Shaping a minibinder for a bacterial AB hydrolase-1 domain-containing protein

The binder covers a surface of this bacterial AB hydrolase-1 domain-containing protein that is built from helices and loops. Methionine, phenylalanine and alanine side chains make much of it nonpolar, with acidic residues and histidines among them.

Target sequence: MQSHFLIHKGANLHFRLGGQADAPVMVLLHGGFGSIEDFAALLPRLQQHFRVLAIDTRGHGRSTFGHATLTYAQAAEDVRRILQHLDIRQYSVFGFSDGGIIAYRLGAEDEQVQRISTIGSAWHKDHLSATRPMFEAVDAEFVREHMPEQLAAYEAENPEVDVEKWVGSLRAMWLDESDSGYPNQTVSRIKAQVLAIRGEADFLYSLADWAALKNELPDAHLMNIPFAAHEVIKEQPDMVWAALQAFQKHETMPV

Starting binder sequence: MSSWNDFLEALIKKVLKKVEEALKDAKDSGGDDDEIEELKAMKKILEEMLRMLEEVKRFNERR

In silico complex, binder last:
């Protein structure tokens, strides 16, 4: 895949483009503390079937923060700006964790989205009733102690390393209950087809919250993967791939 | 083992310690019954989260 950059709101936004130039576009959106590398286990297979657009979220990987505050709304707007720059008018999105929350916002706000696949991604701020104390406890010291590999990758790749800002911005995004935060009831506006995947032990995206998505999106497809927690792509990559293939075939154009 | 699983386990333990300290302080000071019940409920949720992660870790170690 080839690296590209786009300046937007003072940030130098990094993305990679590759796969099959004439295939449908699949946008890849990674999780918090992550980068495009969150998809490494699936990337070769994705490139065989899609034109892949993989994006480092503002302040992550090789993307800088610039002038804007990192929110789910801003991250979605950054994605739309990259798509506009590339003149991409129809696309699907595959989002992990924070990336899936961004994907739900894109689907609610952009009619060009065809399909949305998510892994471990909340859709409504009400999950904070259970998760808030944990997000509030996250700081740079804790990340240095308990995520040394992600921190090392960030420090090696990011052109403007600032660990306090990186951690603080993510925590603020997770705790954002304003209109720039979670999509909430706006997920009911999504016209794209939706596949929502969760690991059975992922308490960040509870079984109840995941199932409640069907109340707002009756046609959504739900998959609960056993023997997995939050990082399902790393834990059960073959089950994830099988679901994506079934989802893609379901959407294959009639002959 | 997933690095997110280790991070989340450590995070739950950090929060659980704070909840246990707050619960002790509320009981020692004759705190509001509603506050004590909320802290107990939060403690139970955090303990269940730890149990869930431990089960996944043990299953994956047997593979």
């Amino acid at each position: 895949m080839q690296s590209h950059f786009l300046i937007h709101k003072g940030a130098n936004l990094h993305f990679r483009l590759g796969g099959q130039a004439d295939a449908p576009v699949m946008v890849l959106l990674h999780g918090g503390f992550g980068s495009i590398e969150d998809f490494a286990a699936l990337l070769p297979r994705l490139q065989q079937h899609f034109r892949v657009l993989a994006i480092d979220t503002r302040g992550h990987g090789r993307s800088t923060f610039g002038h804007a505050t990192l929110t789910y709304a801003q991250a979605a707007e950054d994605v739309r700006r990259i798509l506009q720059h590339l003149d991409i008018r129809q696309y699907s999105v595959f989002g992990f964790s924070d990336g899936g929350i961004i994907a739900y916002r894109l689907g609610a706000e952009d009619e060009q989205v065809q399909r949305i696949s998510t892994i471990g991604s909340a859709w409504h701020k009400d999950h904070l009733s259970a998760t808030r104390p944990m997000f509030e406890a996250v700081d740079a010291e804790f990340v240095r102690e308990h995520m040394p590999e992600q921190l090392a990758a960030y420090e090696a790749e990011n052109p403007e390393v600032d660990v306090e800002k990186w951690v603080g911005s993510l925590r603020a995004m997770w705790l954002d209950e304003s209109d720039s935060g979670y999509p909430n009831q706006t997920v009911s506006r999504i016209k794209a087809q939706v596949l929502a995947i969760r690991g059975e032990a992922d308490f960040l995206y509870s079984l109840a919250d995941w199932a409640a998505l069907k109340n707002e999106l009756p046609d959504a497809h739900l998959m609960n993967i056993p023997f997995a927690a939050h990082e399902v792509i790393k834990e059960q990559p073959d089950m994830v791939w099988a679901a994506l293939q079934a989802f893609q075939k379901h959407e294959t154009m009639p002959v | 083992m997933s690095s997110w699983n280790d991070f989340l386990e450590a995070l739950i333990k950090k929060v659980l310690k704070k909840v246990e300290e707050a619960l002790k302080d509320a009981k020692d000071s004759g705190g509001d019954d509603d506050e004590i019940e909320e802290l107990k409920a939060m403690k139970k949720i955090l303990e269940e989260m730890l149990r869930m992660l431990e089960e996944v870790k043990r299953f994956n170690e047997r593979r």

The binder has 63 residues and two helices, so any higher residue number belongs to the target. On the first helix, F7 and L11 lie against the target's V138 and F142, while L8 and I12 meet F203. The second helix runs past the target's M134, F203 and F227.

All structures and binding effects here are computed, and none is measured. Each candidate makes substitutions in the binder and is compared with the parent sequence, the best design up to that point.

What does A10F/V56I do to the starting design?

Prediction: Binding is greatly diminished, so the parent sequence stays. Both larger side chains keep their partners, F142 and H146 for position 10, and F227 and A228 for position 56. However, binder F7 loses V143 and H146, and L11 loses A137. The added bulk may displace the first helix, though neither substitution is tested alone.

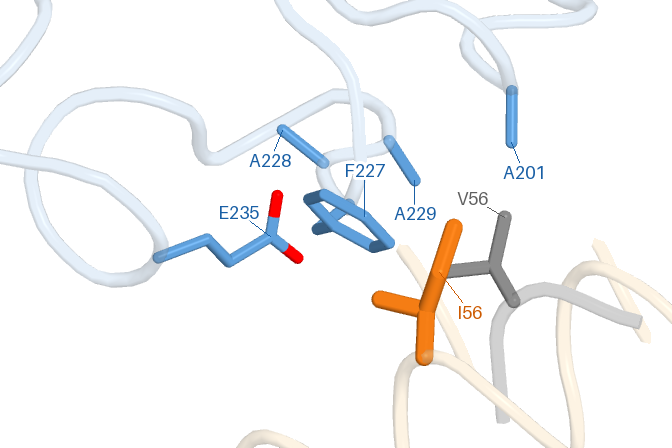
V56I near target F227 and A228, with the old side chain gray, the new one orange and target residues blue. In every panel, a dashed line is a polar contact in that particular model; a bond that most other predictions lack is treated as absent in the text.

How does L8V/I12Y fare?

Prediction: The pair diminishes binding and is dropped. L8 touches the target's F203, L204 and H230, whereas the shorter valine keeps only L204. Y12 adds contact with M134 and a hydrogen bond to the F203 backbone, apparently too little to compensate.

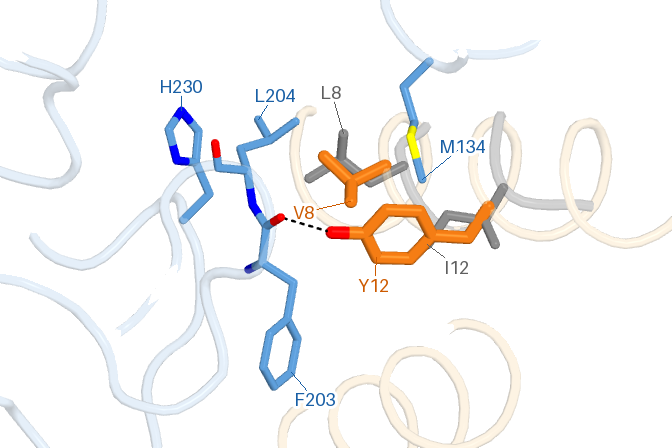
L8V/I12Y beside target M134, F203, L204 and H230.

What happens with L8V/L11N?

Prediction: Binding is diminished, and the parent sequence stands. L11 fills a nonpolar patch formed by the target's M134, A137, V138 and F142. Polar asparagine retains only M134 and probably suits that environment poorly. V8 loses H230, and binder F7 also sheds some of its packing.

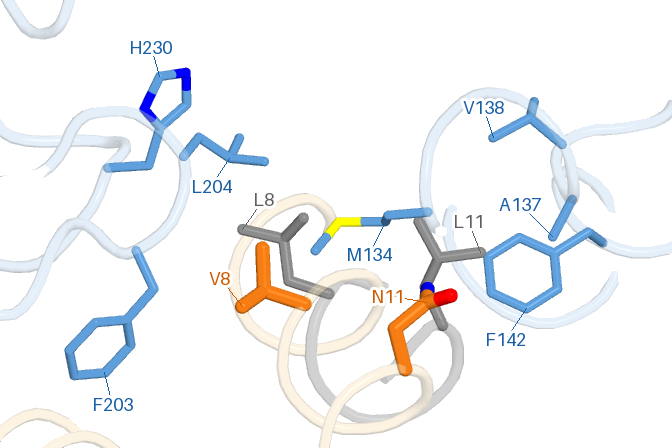
L8V/L11N with target M134, A137, V138, F142 and F203.

What is the effect of M42Q/M49W?

Prediction: This candidate boosts binding and becomes the parent sequence. On the second helix, W49 keeps the methionine's contacts with target M134 and F203 and extends to A130. Binder I12 now reaches M134 too, while Q42 gives up the contact with P133. The broad tryptophan ring plausibly fills this nonpolar area better, although its effect is not separated from that of M42Q.

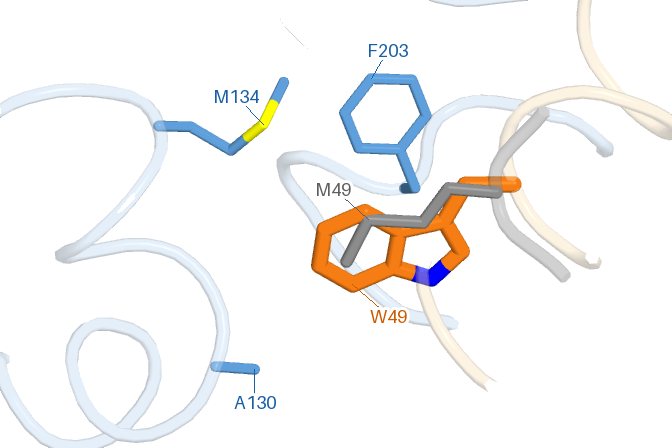
M49W among target A130, M134 and F203.

Does S2V/N5L change anything?

Prediction: Binding stays about level, and the substitutions are not kept. In the binder's opening loop, V2 retains target P148, loses M147 and makes a backbone hydrogen bond to E149. L5 cannot form the asparagine's hydrogen bond to E235 and only grazes the surface, which suggests that bond is dispensable.

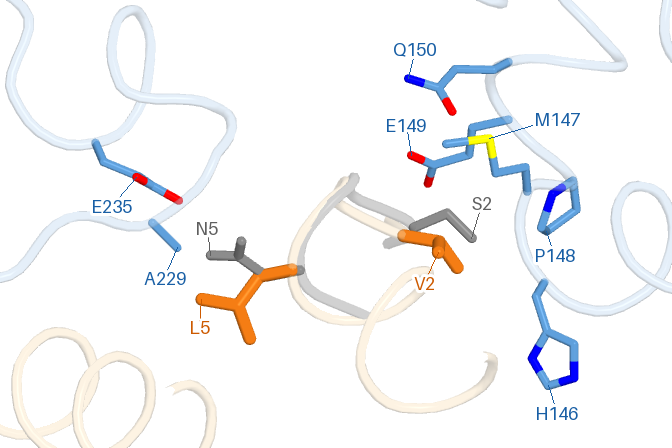
S2V/N5L near target P148, E149, A229 and E235.

What comes of S2I/K14R/R63N?

Prediction: With binding essentially unchanged, the parent sequence remains. I2 trades the target's M147 and P148 for E149. R14 stays on F142 and forms a salt bridge with D139, but loses the lysine's packing and backbone hydrogen bond at A137. N63 gives up a faint contact with E235 and Q236. These exchanges may simply balance.

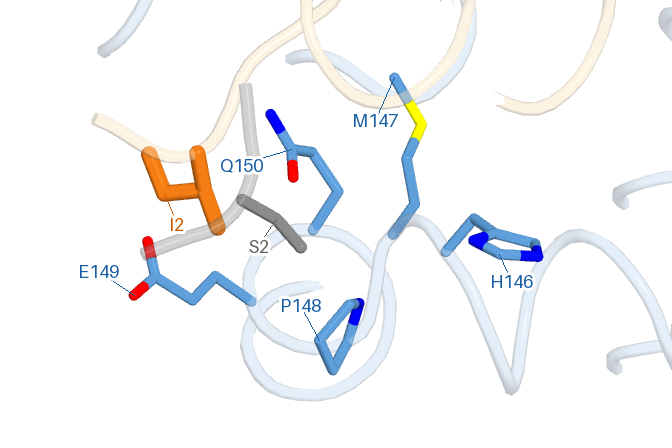
S2I beside target M147, P148 and E149.

How does the interface respond to F7R/L53M?

Prediction: Binding is sharply diminished, and the candidate is set aside. The F7 ring nestles among the target's V138, F142, V143, H146 and M147. Arginine keeps H146 and M147 and forms a salt bridge with E149, but leaves the rest of this nonpolar pocket. That loss seems the likelier cause, since M53 holds on to F203 and adds A229.

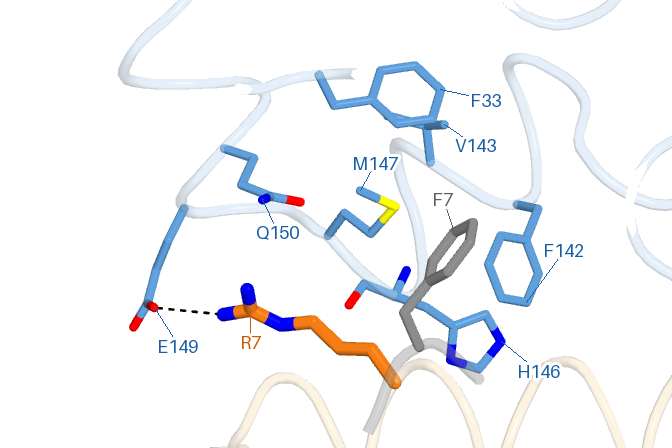
F7R with target F142, V143, H146, M147 and E149.

What does S2F/L11Y bring?

Prediction: It greatly diminishes binding and is not carried forward. Y11 touches target P133 and M134 and hydrogen-bonds to the M134 backbone, but abandons A137, V138 and F142. Position 2 moves from M147 and P148 to E231, K234 and E235, and binder A10 loses F142. The tyrosine may be too large for the leucine's space, shifting the helix.

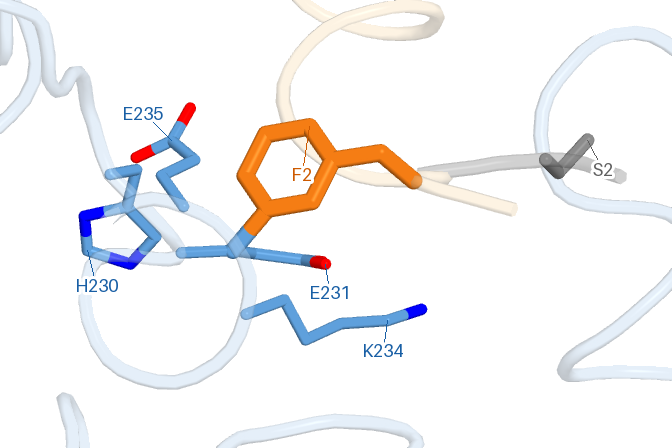
S2F near target E231, K234 and E235, with the old binder laid onto the new pose.

Where does L8I/I12F lead?

Prediction: Binding is diminished, so the parent sequence is retained. I8 keeps target L204 and H230 but misses F203, and F12 has the same partners as the isoleucine, M134 and F203. Binder W49 loses A130 and M134. Branching near the backbone at position 8, or crowding by the new ring, could disturb the packing around F203.

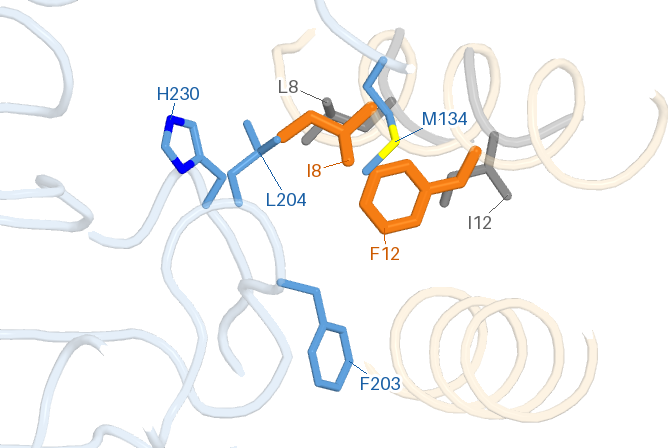
L8I/I12F against target M134, F203, L204 and H230.

What about N5R/F7I/L8I?

Prediction: Together they diminish binding by a large margin and are discarded. R5 turns the hydrogen bond with target E235 into a salt bridge. I7 loses V138, V143 and H146, however, and I8 again misses F203. A charge pair seems a poor exchange for this nonpolar packing.

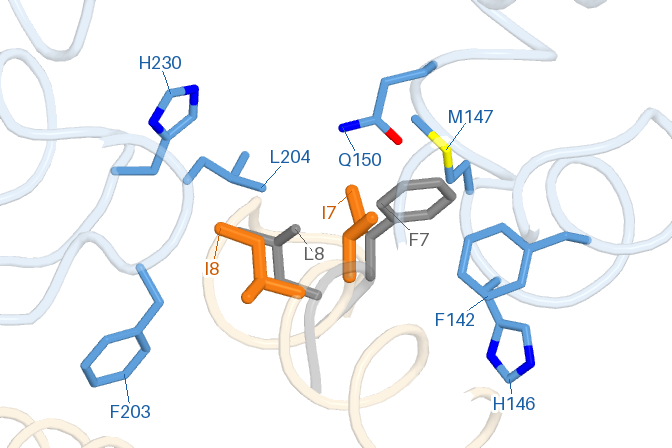
F7I/L8I with target F142, H146, M147, F203 and L204.

What follows from S3E/W4M/R63Q?

Prediction: Binding is boosted, making this the new parent sequence. Where S3 only brushes the target, E3 lies against M147 and E149 and hydrogen-bonds to the backbone of E149 and Q150, despite the like charge of E149. Binder S2 gains a hydrogen bond to E231. M4 keeps only E231, giving up the tryptophan's packing on target F33, F96, M147, W174 and H230, and Q63 makes no lasting contact. The new hydrogen bonds may secure the start of the helix, but the contacts do not explain why losing so much packing is tolerated.

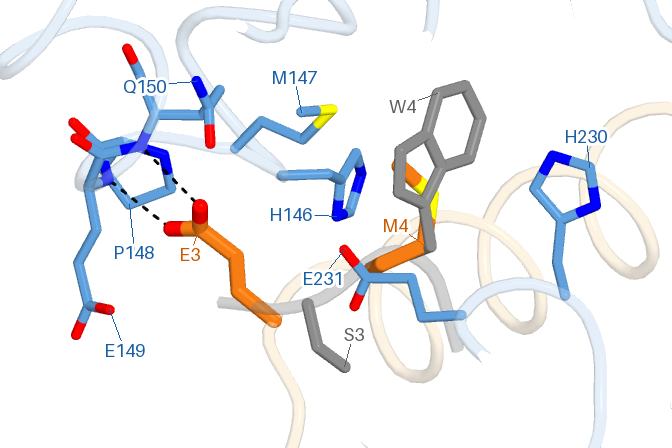
S3E/W4M beside target M147, E149, Q150 and E231.

How does S2R/F7L/N60R compare?

Prediction: This candidate diminishes binding and is dropped. L7 is nonpolar but retains only F142 and M147 from the phenylalanine's pocket. R2 loses the hydrogen bond to target E231, and binder E3 loses M147 and its bond to Q150. R60 settles against E235, apparently without offsetting these losses.

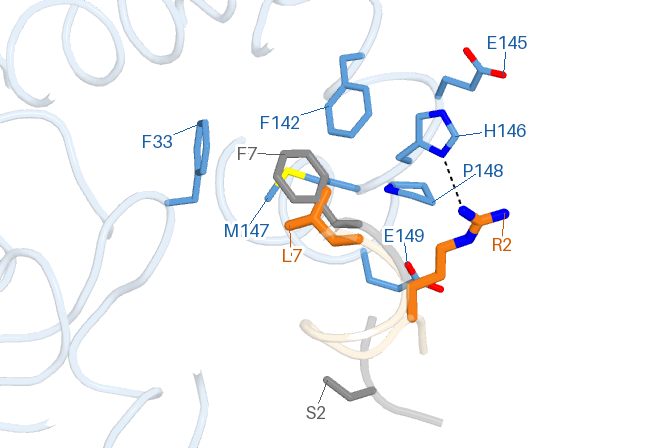
F7L/S2R near target F142, H146, M147 and E149.

What does L53I/F59Y do?

Prediction: There is no appreciable change in binding, and the parent sequence holds. L53 by now only skims the target's F203 and A229, so isoleucine has little to disturb. Y59 rests on F227 as the phenylalanine does, with no new bond from its hydroxyl.

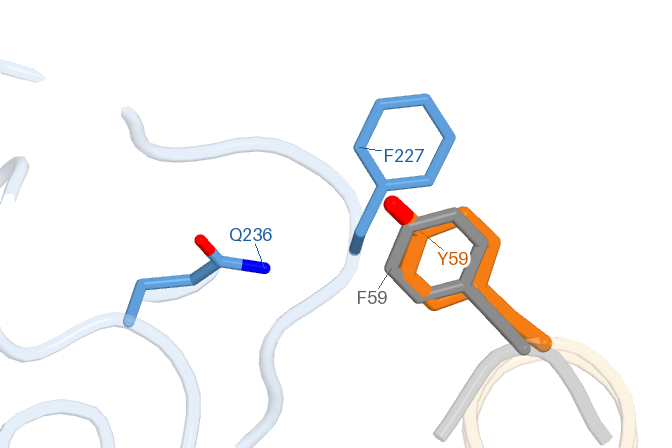
F59Y beside target F227 and Q236.

What is the result of E3N/F7Y/L11V?

Prediction: Binding is diminished, and none of these is kept. N3 loses the glutamate's packing and hydrogen bonds. Y7 keeps only target F142 and M147, suggesting that an aromatic ring is not sufficient if it carries a hydroxyl. The shorter V11 no longer reaches A137 or V138. Any of these could contribute.

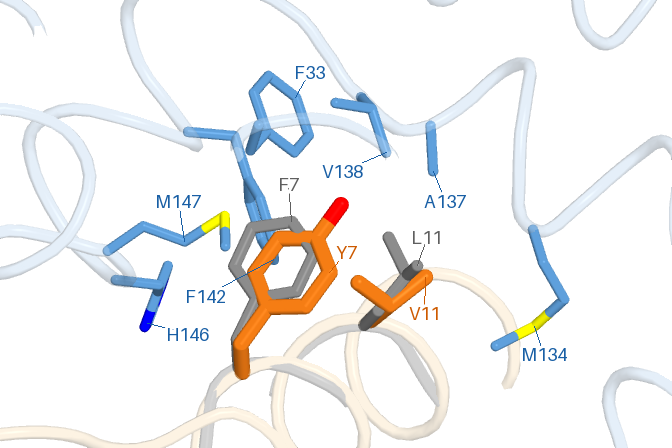
F7Y/L11V among target M134, A137, V138, F142 and M147.

Does E38R/F59Y/N60E make a difference?

Prediction: Binding is much the same, leaving the parent sequence in place. Position 38 has no lasting target contact with either charge, and Y59 again lies on F227. E60 replaces a faint contact with a negative charge near target E235, at no evident net cost.

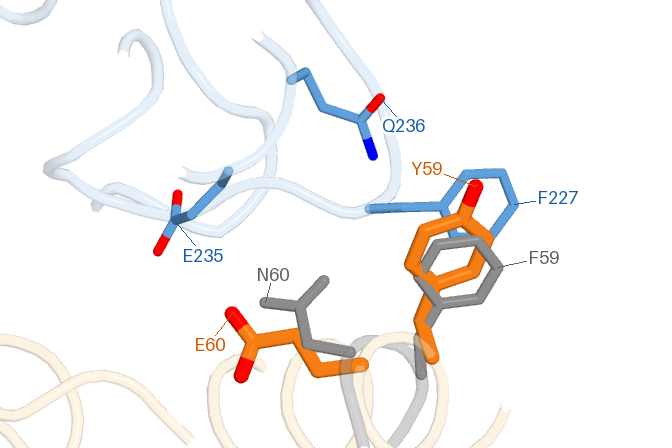
F59Y/N60E near target F227, E235 and Q236.

How does I12A/V19T turn out?

Prediction: Binding is neither clearly boosted nor diminished, so the parent sequence stays. A12 keeps target M134 but loses F203, and position 19 has no lasting contact before or after. Position 12 therefore seems not to need a large side chain.

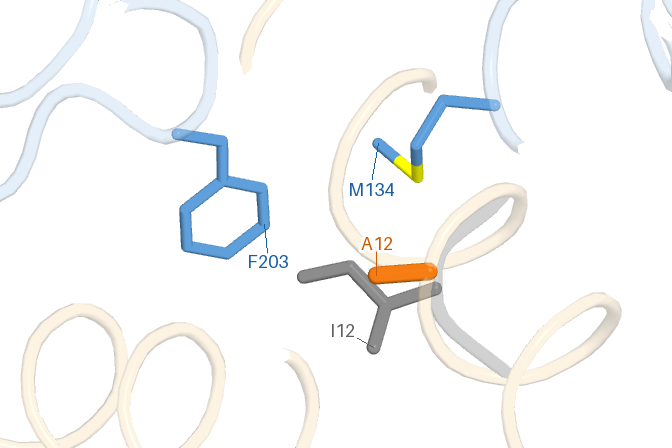
I12A beside target M134 and F203.

The best design overall carries S3E/W4M/M42Q/M49W/R63Q. It is predicted to bind far better than the starting design, and its interface is modelled with confidence.

Final binder sequence: MSEMNDFLEALIKKVLKKVEEALKDAKDSGGDDDEIEELKAQKKILEEWLRMLEEVKRFNERQ

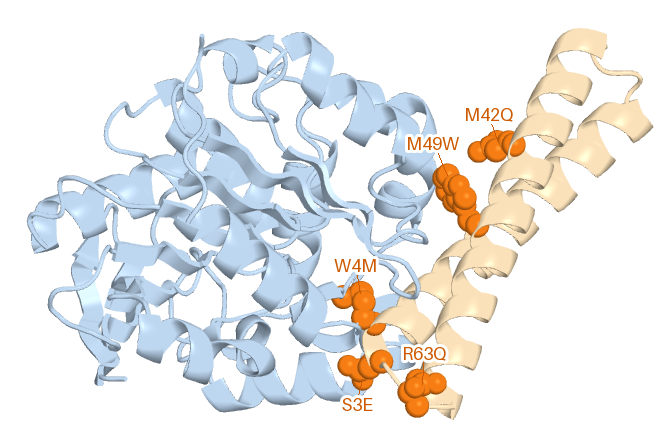
The final complex, with the target pale blue, the binder pale orange and side chains that differ from the start as orange spheres.

The predictions favor a closely fitted nonpolar core on the binder's first helix: phenylalanine at 7 among target V138, F142, V143, H146 and M147, leucine at 8 on F203, and leucine at 11 between M134 and F142. Every candidate that alters one of these is predicted to diminish binding, though always alongside other substitutions. Around that core, they favor tryptophan at 49 over target A130, M134 and F203, and glutamate at 3 reaching the E149 and Q150 backbone, each adopted with its companion substitutions.

Binder positions 2, 5, 14, 53 and 60 tolerate some variation, position 12 accepts alanine, and either phenylalanine or tyrosine serves at 59 against target F227. The predictions argue against enlarging positions 10 and 56 together, putting polar or differently shaped side chains into the core, and giving up its packing for a salt bridge or hydrogen bond.